Changes to an antibody Fv modelled against a bacterial DUF2274 protein

The starting design was an antibody Fv that sat against a bacterial DUF2274 domain-containing protein, using loops from both its heavy and light chains. Every structure and binding effect described here was computed, and none was measured.

Target sequence: MDVDETRPGEFRVTVSEGKSRSTHTVTVDPAYARRLGGDAVDAAALVRRSFEFLLEREPKESILGTFALPVIGRYFPEYEREIARRLGG

Starting design: VH: EVQLVESGGGLVQPGGSLRLSCAASGFTFSNYDFHWVRQAPGKGLEWVAYINPSSGRTSYADSVKGRFTISADTSKNTAYLQMNSLRAEDTAVYYCAREGFDFSDGGKRSADLGFAYWGQGTLVTVSS VL: DIQMTQSPSSLSASVGDRVTITCRASQSIENYLAWYQQKPGKAPKLLIYSATTLQSGVPSRFSGSRSGTDFTLTISSLQPEDFATYYCQQLYQSPLTFGQGTKVEIK

Backbone model:
């Protein structure tokens, strides 16, 4: 899985499984990232951890193509608590 | 042509049960989320539930949790709403709706497209 | 739950008037908002998605805008076929709540 910041607060995520590949565009508000991971949070790491969370629960083909990071909580209510825990430690 | 057709509405006594169907055509059924939205007579729209047929993921409004079950049968291109323990306040027209994205042109799932496709609704009346 | 407060509840207007309808979200929903038109006895029709994007086939007299958590649907010159009830809906977080509606009536 590759996570590349294509411009400030916007990330391209590439998920590969053998010959199969999916790409995703994810936006992250800095204030949202700080709320989940504190002042020193790395937004790219937050995005990477979030896709790990998603891939534990659904195939890459079911992940939204373009979305704001908080929208994960629309589908998985436990997301914010789980990600904050993983970032903290 | 995308079509959604609801059926199964009718008159039922409080405490009774009904199963609504949403028959879909004109697109690949398993690629899309399906929603039930209801509207009580003279009132506004209320979101009820959704299903993703491929993953089986569902969510419900609090007003129906534990009483209603949404399901899908991909072999029949049909979503269902099983309604149990019905109450007078469940009286409404029930709509089936689909989100507006299209995979056929390289499109991807998106959460911000709204409900572009609706059936014509089926009336459920809960009355003694 | 995210509450969507729509105003006004109803309005009366004449053909040719500029009409605005507002919807306020109880928290940030970014651009995850849709607008619908509903005529009596019919299913809702999608007008605007992503807060500002006009759905295919919808007349250009309809437009949407966002300022923070405040969203506006504007009809630049009201036509006879525009007398209907209008709803906003947030698509950011389940439950996917609607505003209570705004009825636009002929004066």
């Amino acid at each position: 899985m590759d996570v590349d910041e294509t411009r400030p607060g916007e990330f391209r995520v590439t998920v590969s499984e053998g010959k199969s590949r999916s790409t995703h565009t994810v936006t992250v508000d800095p204030a949202y990232a700080r709320r989940l991971g504190g002042d020193a949070v790395d937004a790219a790491a937050l995005v990477r951890r979030s896709f790990e969370f998603l891939l534990e629960r659904e195939p890459k083909e079911s992940i939204l193509g373009t979305f704001a990071l908080p929208v994960i909580g629309r589908y998985f209510p436990e997301y914010e608590r789980e990600i904050a825990r993983r970032l903290g430690g | 042509e995308v079509q959604l057709v609801e059926s199964g509405g009718g008159l039922v006594q409080p405490g009774g049960s009904l199963r609504l169907s949403c028959a879909a055509s004109g697109f690949t059924f398993s690629n899309y989320d399906f929603h039930w939205v209801r509207q009580a007579p003279g009132k506004g729209l209320e979101w009820v539930a959704y299903i993703n047929p491929s993953s089986g993921r569902t969510s419900y409004a609090d007003s129906v949790k534990g009483r209603f079950t949404i399901s899908a049968d991909t072999s029949k291109n049909t979503a269902y709403l099983q309604m149990n323990s019905l109450r007078a306040e469940d009286t409404a027209v029930y709509y089936c709706a689909r989100e507006g994205f299209d995979f056929s042109d390289g499109g991807k799932r998106s959460a911000d497209l709204g409900f572009a496709y609706w059936g014509q609704g089926t009336l459920v009346t809960v009355s003694s | 739950d995210i509450q969507m407060t729509q105003s006004p509840s109803s309005l009366s207007a004449s053909v040719g008037d500029r009409v605005t309808i507002t919807c306020r979200a109880s928290q940030s929903i970014e651009n995850y908002l849709a607008w619908y038109q509903q005529k009596p006895g019919k299913a809702p029709k999608l007008l605007i998605y992503s807060a500002t994007t006009l759905q295919s086939g919808v007349p250009s007299r309809f437009s949407g805008s966002r300022s923070g958590t405040d969203f506006t649907l504007t009809i630049s010159s009201l036509q006879p076929e525009d007398f209907a009830t209008y709803y906003c809906q947030q698509l950011y977080q389940s439950p996917l709540t609607f505003g209570q509606g705004t009825k636009v009536e002929i004066k």

Numbering runs sequentially along each chain. The target's helical Arg74 formed a salt bridge with heavy Glu99, touched light Leu96, and was hydrogen-bonded to heavy Ala111, light Leu91 and light Ser94. Light Tyr32 and Tyr92 covered target Ala68, Pro70 and Val71, while heavy Tyr50 and Arg57 met target Tyr75 and Phe76. Heavy Lys108 and Arg109 reached target Thr23, Leu64 and Gly65. Each mutant was compared with its parent, the best design up to then.

The first mutant changed heavy serine 54 to glutamate and heavy glycine 107 to tyrosine. Neither old residue had a steady target contact. Once both changes were made, the predicted interaction was strengthened, and this became the parent. Heavy Glu54 grazed target Ser62, and heavy Tyr107 grazed target Ser22 and Thr23. Such faint contacts did not explain the gain.

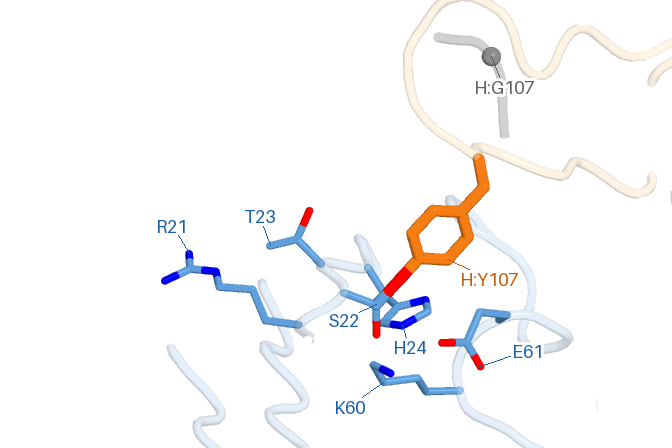
Heavy glycine 107 to tyrosine near target Ser22 and Thr23, with the old binder laid onto the new pose (old side chain gray, new orange, target blue). These views use one predicted model apiece and draw its polar contacts as dashes; the text follows the consensus of the predictions, so the two can differ.

Next came heavy arginine 109 to tyrosine with light tyrosine 92 to valine. The arginine had touched target Leu64 and bonded backbone to backbone with Gly65; the tyrosine had covered target Pro70 and Val71. The pair was a large loss for predicted binding, with no reliable placement on the target. Disturbing two separate patches may have been too much.

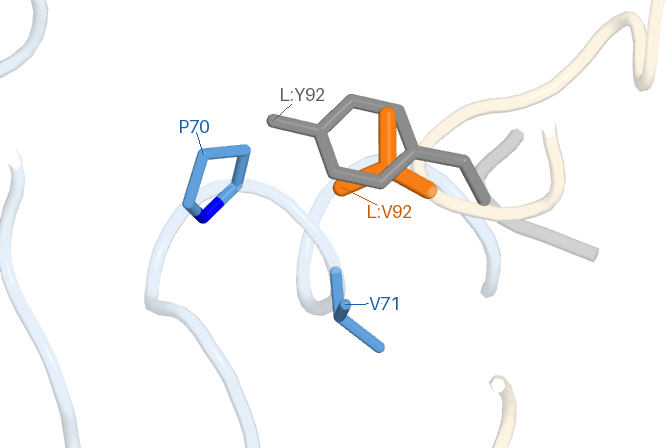
Light tyrosine 92 to valine beside target Pro70 and Val71.

Heavy serine 110 to arginine was paired with light leucine 96 to histidine. The serine had brushed target Leu64 and Thr66, and the leucine had lain against target Arg74. This form was predicted to grip far less tightly, and its position was uncertain. Arginine may have crowded the loop, or histidine may have suited Arg74's hydrocarbon stem poorly.

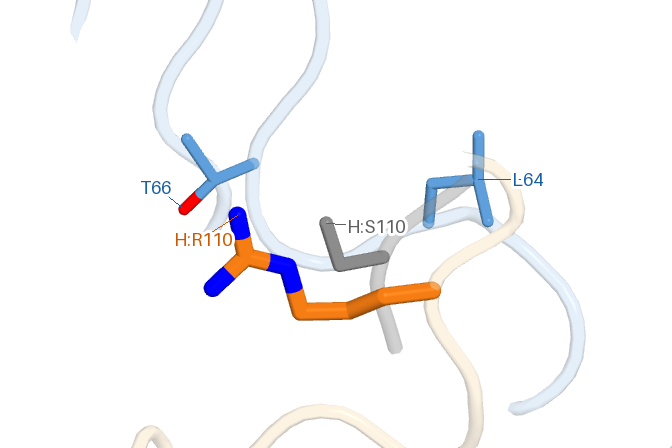
Heavy serine 110 to arginine near target Leu64 and Thr66, laid onto the parent's pose.

Another mutant returned heavy tyrosine 107 to glycine and changed light tyrosine 92 to leucine, replacing rings that had grazed target Ser22 and Thr23 and covered target Pro70 and Val71, respectively. In this binder, the changes reduced predicted binding. Heavy Gly107 had no steady contact, and light Leu92 kept only Pro70. Light Glu30 and Gln93 gained hydrogen bonds to target Thr27 and Pro70, apparently too little to offset the lost rings.

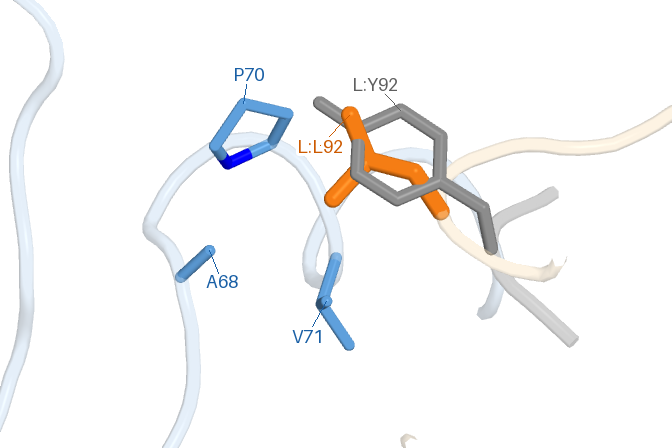
Light tyrosine 92 to leucine beside target Ala68, Pro70 and Val71.

Heavy glutamate 99 to tyrosine and light leucine 91 to asparagine both altered partners of target Arg74, held by a salt bridge and a backbone hydrogen bond, respectively. They left the modelled hold far looser than the parent's, with no dependable pose. Removing the charge that balanced Arg74 was a plausible cause.

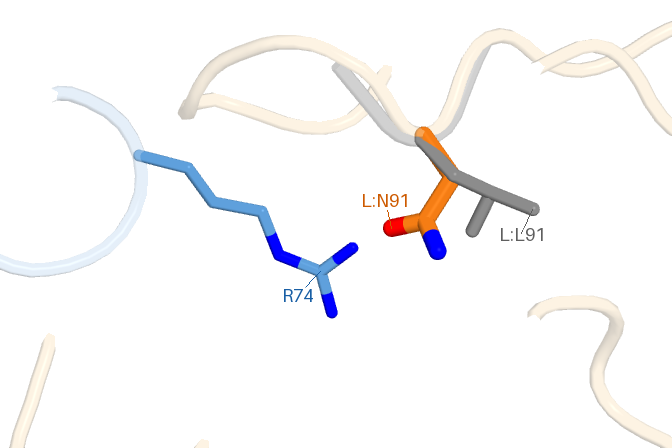
Light leucine 91 to asparagine near target Arg74, laid onto the parent's pose.

Heavy serine 110 to leucine was tried with light tyrosine 32 to lysine. The serine had skimmed target Leu64 and Thr66; the tyrosine had covered target Ala68 and Val71 and bonded to Ala68's backbone. With these made, the predicted interaction was badly undermined, and no convincing complex emerged. A flexible, charged lysine probably replaced the ring poorly on this nonpolar patch, though the leucine may also have been too bulky.

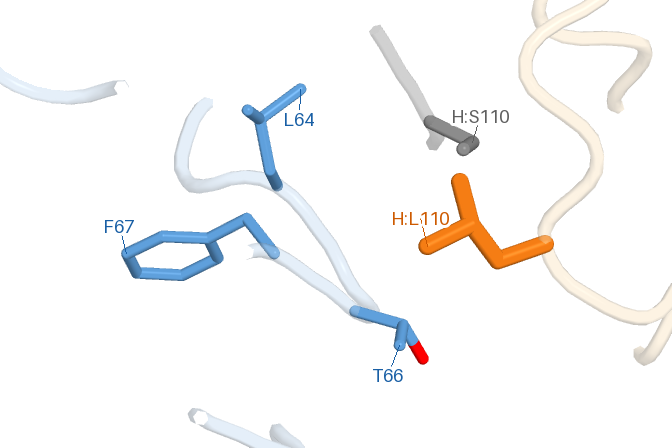
Heavy serine 110 to leucine near target Leu64, Thr66 and Phe67, laid onto the parent's pose.

Heavy tyrosine 50 to lysine and heavy glutamate 99 to glutamine replaced the ring against target Tyr75 and the acid paired with target Arg74. Together they were a severe loss for computed binding, and the binder could not be placed with confidence. Both made the surface more positive, which would be expected to disfavor Arg74.

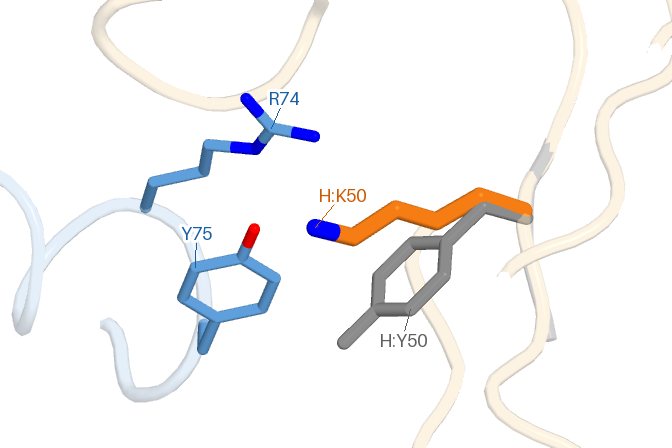
Heavy tyrosine 50 to lysine near target Arg74 and Tyr75, laid onto the parent's pose.

Heavy tyrosine 50 to tryptophan was then combined with light tyrosine 92 to leucine. The old rings had rested on target Tyr75 and on target Pro70 and Val71, respectively. This form was predicted to grip far more tightly and became the parent. Heavy Trp50 stayed on Tyr75, light Leu92 and Gln93 met Pro70, and heavy Ala111 took up Val71. Light Glu30 bonded to target Thr27, while heavy Arg109 lost its backbone bond. The same leucine had appeared in a weaker mutant, hinting that tryptophan's broader ring mattered, although it was not tested alone.

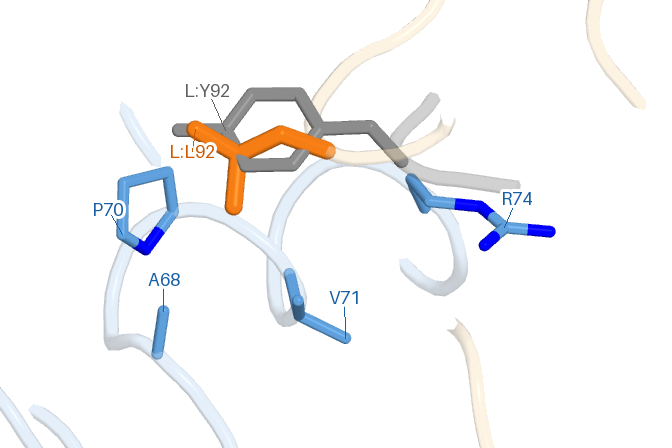
Light tyrosine 92 to leucine among target Ala68, Pro70, Val71 and Arg74.

The following mutant returned heavy tryptophan 50 to tyrosine and changed heavy glutamate 99 to aspartate, at the contacts with target Tyr75 and Arg74. In this binder, the pair sharply reduced predicted binding. Both contacts survived, salt bridge included, so their mere presence was not enough. The smaller ring or shorter acid may have fitted less closely.

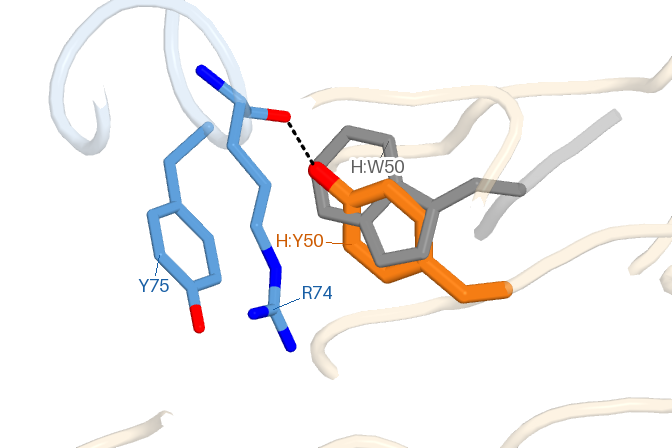
Heavy tryptophan 50 to tyrosine beside target Arg74 and Tyr75.

Heavy phenylalanine 103 to arginine went in with light serine 28 to arginine. The phenylalanine had no steady contact, and the serine just reached target Asp29. The changes left the modelled hold tighter and were carried forward. Heavy Arg103 remained clear of the target, while light Arg28 lay against Asp29, where opposite charges may have helped. Heavy Trp50 added target Pro77, heavy Glu99 added a hydrogen bond to target Tyr75, and heavy Ala111 lost target Val71.

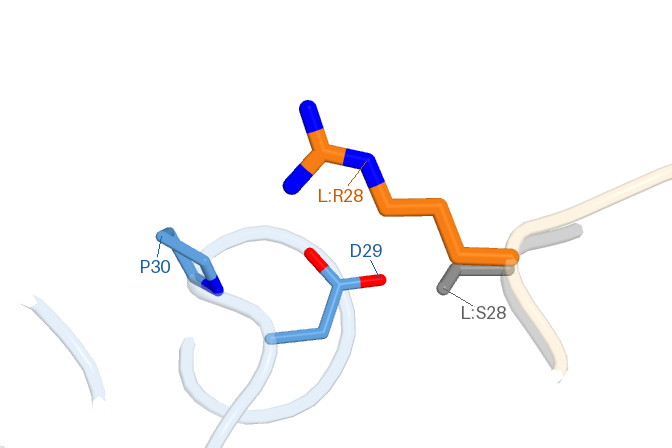
Light serine 28 to arginine beside target Asp29 and Pro30.

Light arginine 28 to threonine and light leucine 91 to glycine replaced residues touching target Asp29 and Arg74. Once they were made, the predicted interaction was undermined. Both contacts persisted, but heavy Arg109 left target Ser62 and Leu64, and heavy Tyr107 traded target Gly65 for Ser22, Glu61 and Ile63. The light leucine may have been supporting that heavy loop, or the positive charge near Asp29 may have been missed.

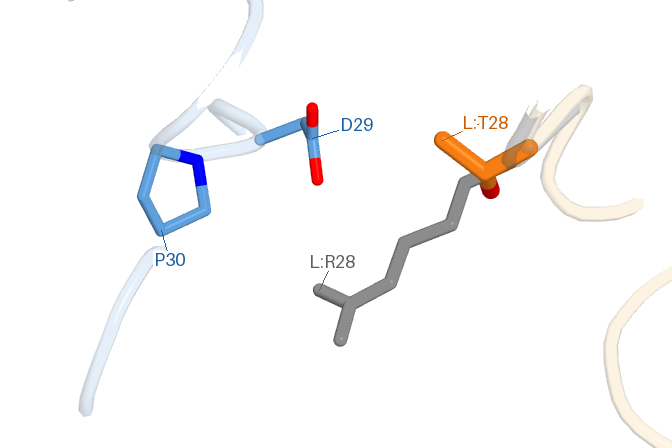
Light arginine 28 to threonine beside target Asp29 and Pro30.

Heavy arginine 109 to serine was paired with light leucine 91 to isoleucine. The arginine had touched target Leu64 and bonded to Ser62's backbone; the leucine's backbone had bonded to target Arg74. This was a large loss for predicted binding. Heavy Ser109 only brushed target Leu64 and Gly65, and light Glu30 lost its packing with target Thr27. Light Ile91 kept the backbone bond, so any harm from it probably lay in side-chain shape.

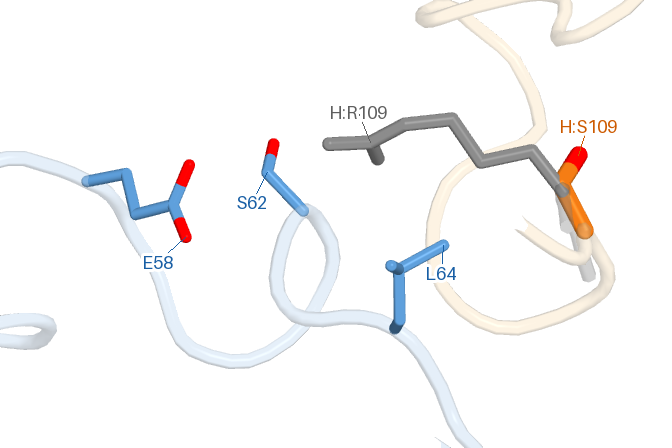
Heavy arginine 109 to serine near target Glu58, Ser62 and Leu64.

Heavy serine 110 to valine accompanied light leucine 91 to glutamate. The serine had grazed target Leu64, and the leucine had its backbone bond to target Arg74. This form was predicted to grip far less tightly. Heavy Val110 grazed target Thr66, and light Glu91 kept the bond without forming a salt bridge. Heavy Leu113 gained Arg74, but heavy Arg109 lost target Ser62 and Leu64, and heavy Tyr107 shifted from target Gly65 to Glu61. Either change could have displaced the loop.

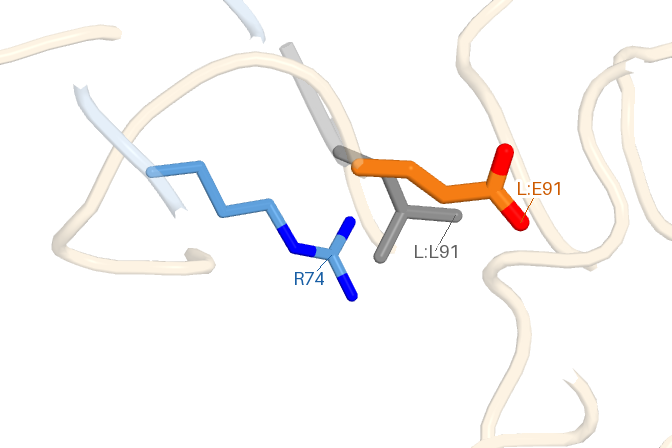
Light leucine 91 to glutamate beside target Arg74.

Heavy arginine 109 to serine was tried again, with light glutamine 93 to glutamate. The arginine had engaged target Ser62 and Leu64; the glutamine had touched target Pro70 and hydrogen-bonded to Glu80. In this binder, the changes boosted predicted binding, making a new parent. Heavy Ser109 only skimmed Leu64. Light Glu93 kept Pro70 and formed a salt bridge with target Arg35, which probably outweighed its closeness to the like-charged Glu80. The serine's acceptance here cast suspicion on the isoleucine in the earlier pairing.

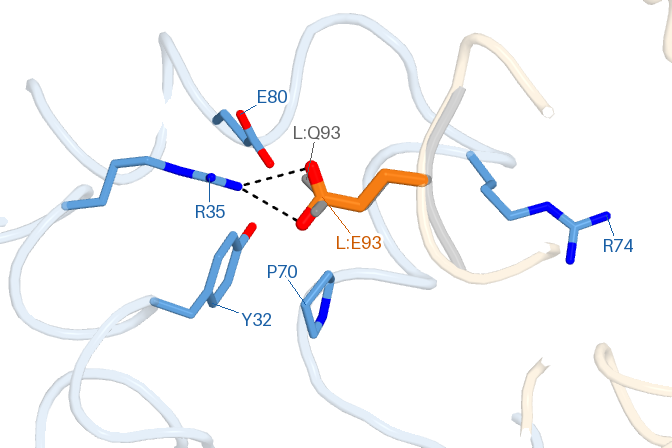
Light glutamine 93 to glutamate among target Tyr32, Arg35, Pro70, Arg74 and Glu80.

Heavy tyrosine 107 to glycine was combined with light leucine 91 to tyrosine. By now heavy Tyr107 lay against target Thr23, His24 and Gly65 and bonded to the backbones of Thr23, Glu61 and Gly65; the leucine still bonded to target Arg74. The changes left the modelled hold far looser. Light Tyr91 kept its bond, but heavy Gly107 retained only Glu61. Heavy Phe101 and Ala111 left target Tyr75, and Ala111 also lost Arg74, suggesting disruption across the loop.

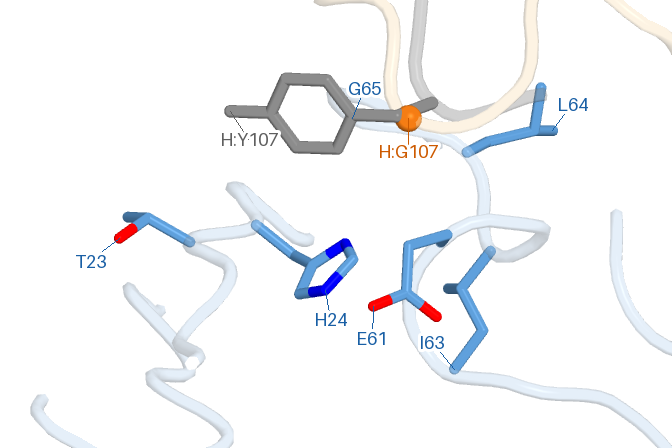
Heavy tyrosine 107 to glycine near target Thr23, His24, Glu61 and Gly65.

Heavy tyrosine 107 to glutamine came with heavy alanine 111 to leucine. The tyrosine had the contacts just described, while the alanine nestled against target Val71 and Tyr75 and bonded to Arg74 through its backbone. With both made, the predicted interaction was weakened. Heavy Gln107 kept target Thr23 and His24 but lost Glu61 and Gly65. Heavy Leu111 had no steady contact, probably being too large for the alanine's niche.

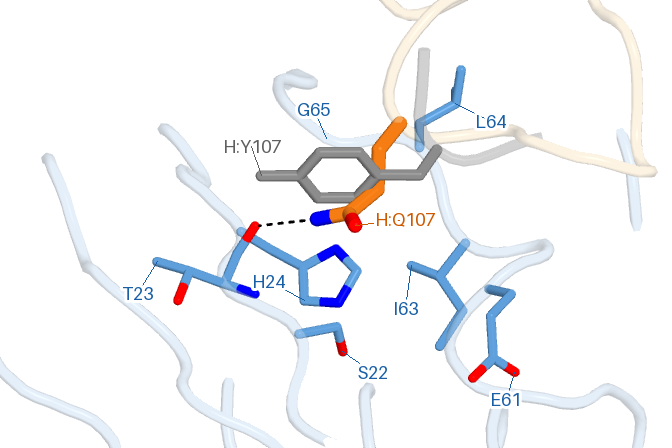
Heavy tyrosine 107 to glutamine near target Thr23, His24, Glu61 and Gly65.

Heavy serine 109 to tyrosine was paired with light glutamate 30 to tyrosine. The serine had skimmed target Leu64, and the glutamate had touched and hydrogen-bonded to target Thr27. The pair was a loss for predicted binding. Light Tyr30 spread over target Thr27, Asp29 and Ala68 without that bond, and heavy Tyr109 bonded to target Gly65's backbone. The heavy loop gained contacts with target Glu61 and Ser62, but heavy Ala111 lost target Arg74 and Tyr75. Peripheral contacts seemed a poor trade for central ones.

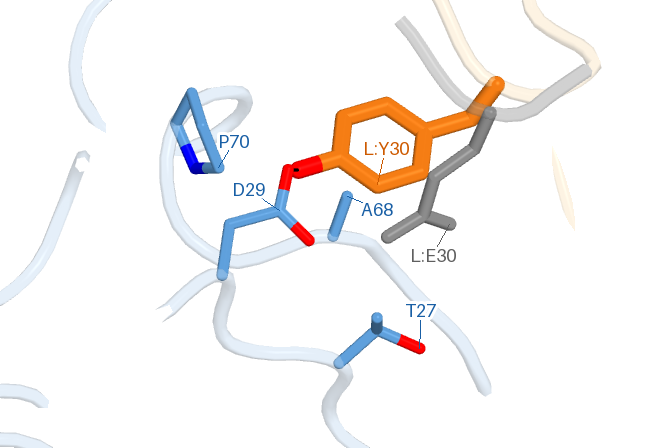
Light glutamate 30 to tyrosine near target Thr27, Asp29, Ala68 and Pro70.

The best design carried heavy Trp50, Glu54, Arg103, Tyr107 and Ser109 with light Arg28, Leu92 and Glu93. It was predicted to bind far better than the start, with a confidently modelled interface.

Final design: VH: EVQLVESGGGLVQPGGSLRLSCAASGFTFSNYDFHWVRQAPGKGLEWVAWINPESGRTSYADSVKGRFTISADTSKNTAYLQMNSLRAEDTAVYYCAREGFDRSDGYKSSADLGFAYWGQGTLVTVSS VL: DIQMTQSPSSLSASVGDRVTITCRASQRIENYLAWYQQKPGKAPKLLIYSATTLQSGVPSRFSGSRSGTDFTLTISSLQPEDFATYYCQQLLESPLTFGQGTKVEIK

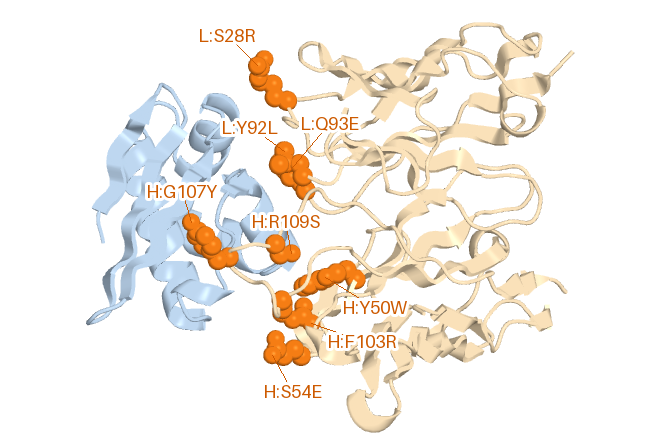
The final complex, with the target pale blue, the binder pale orange and side chains that differ from the start as orange spheres.

Because changes came in pairs, preferences at single positions remained inferences. The predictions favored a binder centered on target Arg74 and Tyr75, with glutamate at heavy 99 reaching both, a broad aromatic at heavy 50 over Tyr75 and Pro77, and a small alanine at heavy 111. They also favored tyrosine at heavy 107 against target Thr23, His24 and Gly65, and nonpolar cover for target Ala68, Pro70, Val71 and Arg74's stem from light Tyr32, Leu92 and Leu96. At the edges, they favored glutamates at light 93 for target Arg35 and light 30 for target Thr27, and more tentatively arginine at light 28 near target Asp29.

The changes to avoid, on these predictions, were neutralizing or shortening heavy Glu99, putting lysine in place of the rings at heavy 50 or light 32, and enlarging heavy Ser110 or Ala111. Every mutant that replaced light Leu91 was also predicted to be weaker, even when its backbone bond to target Arg74 survived.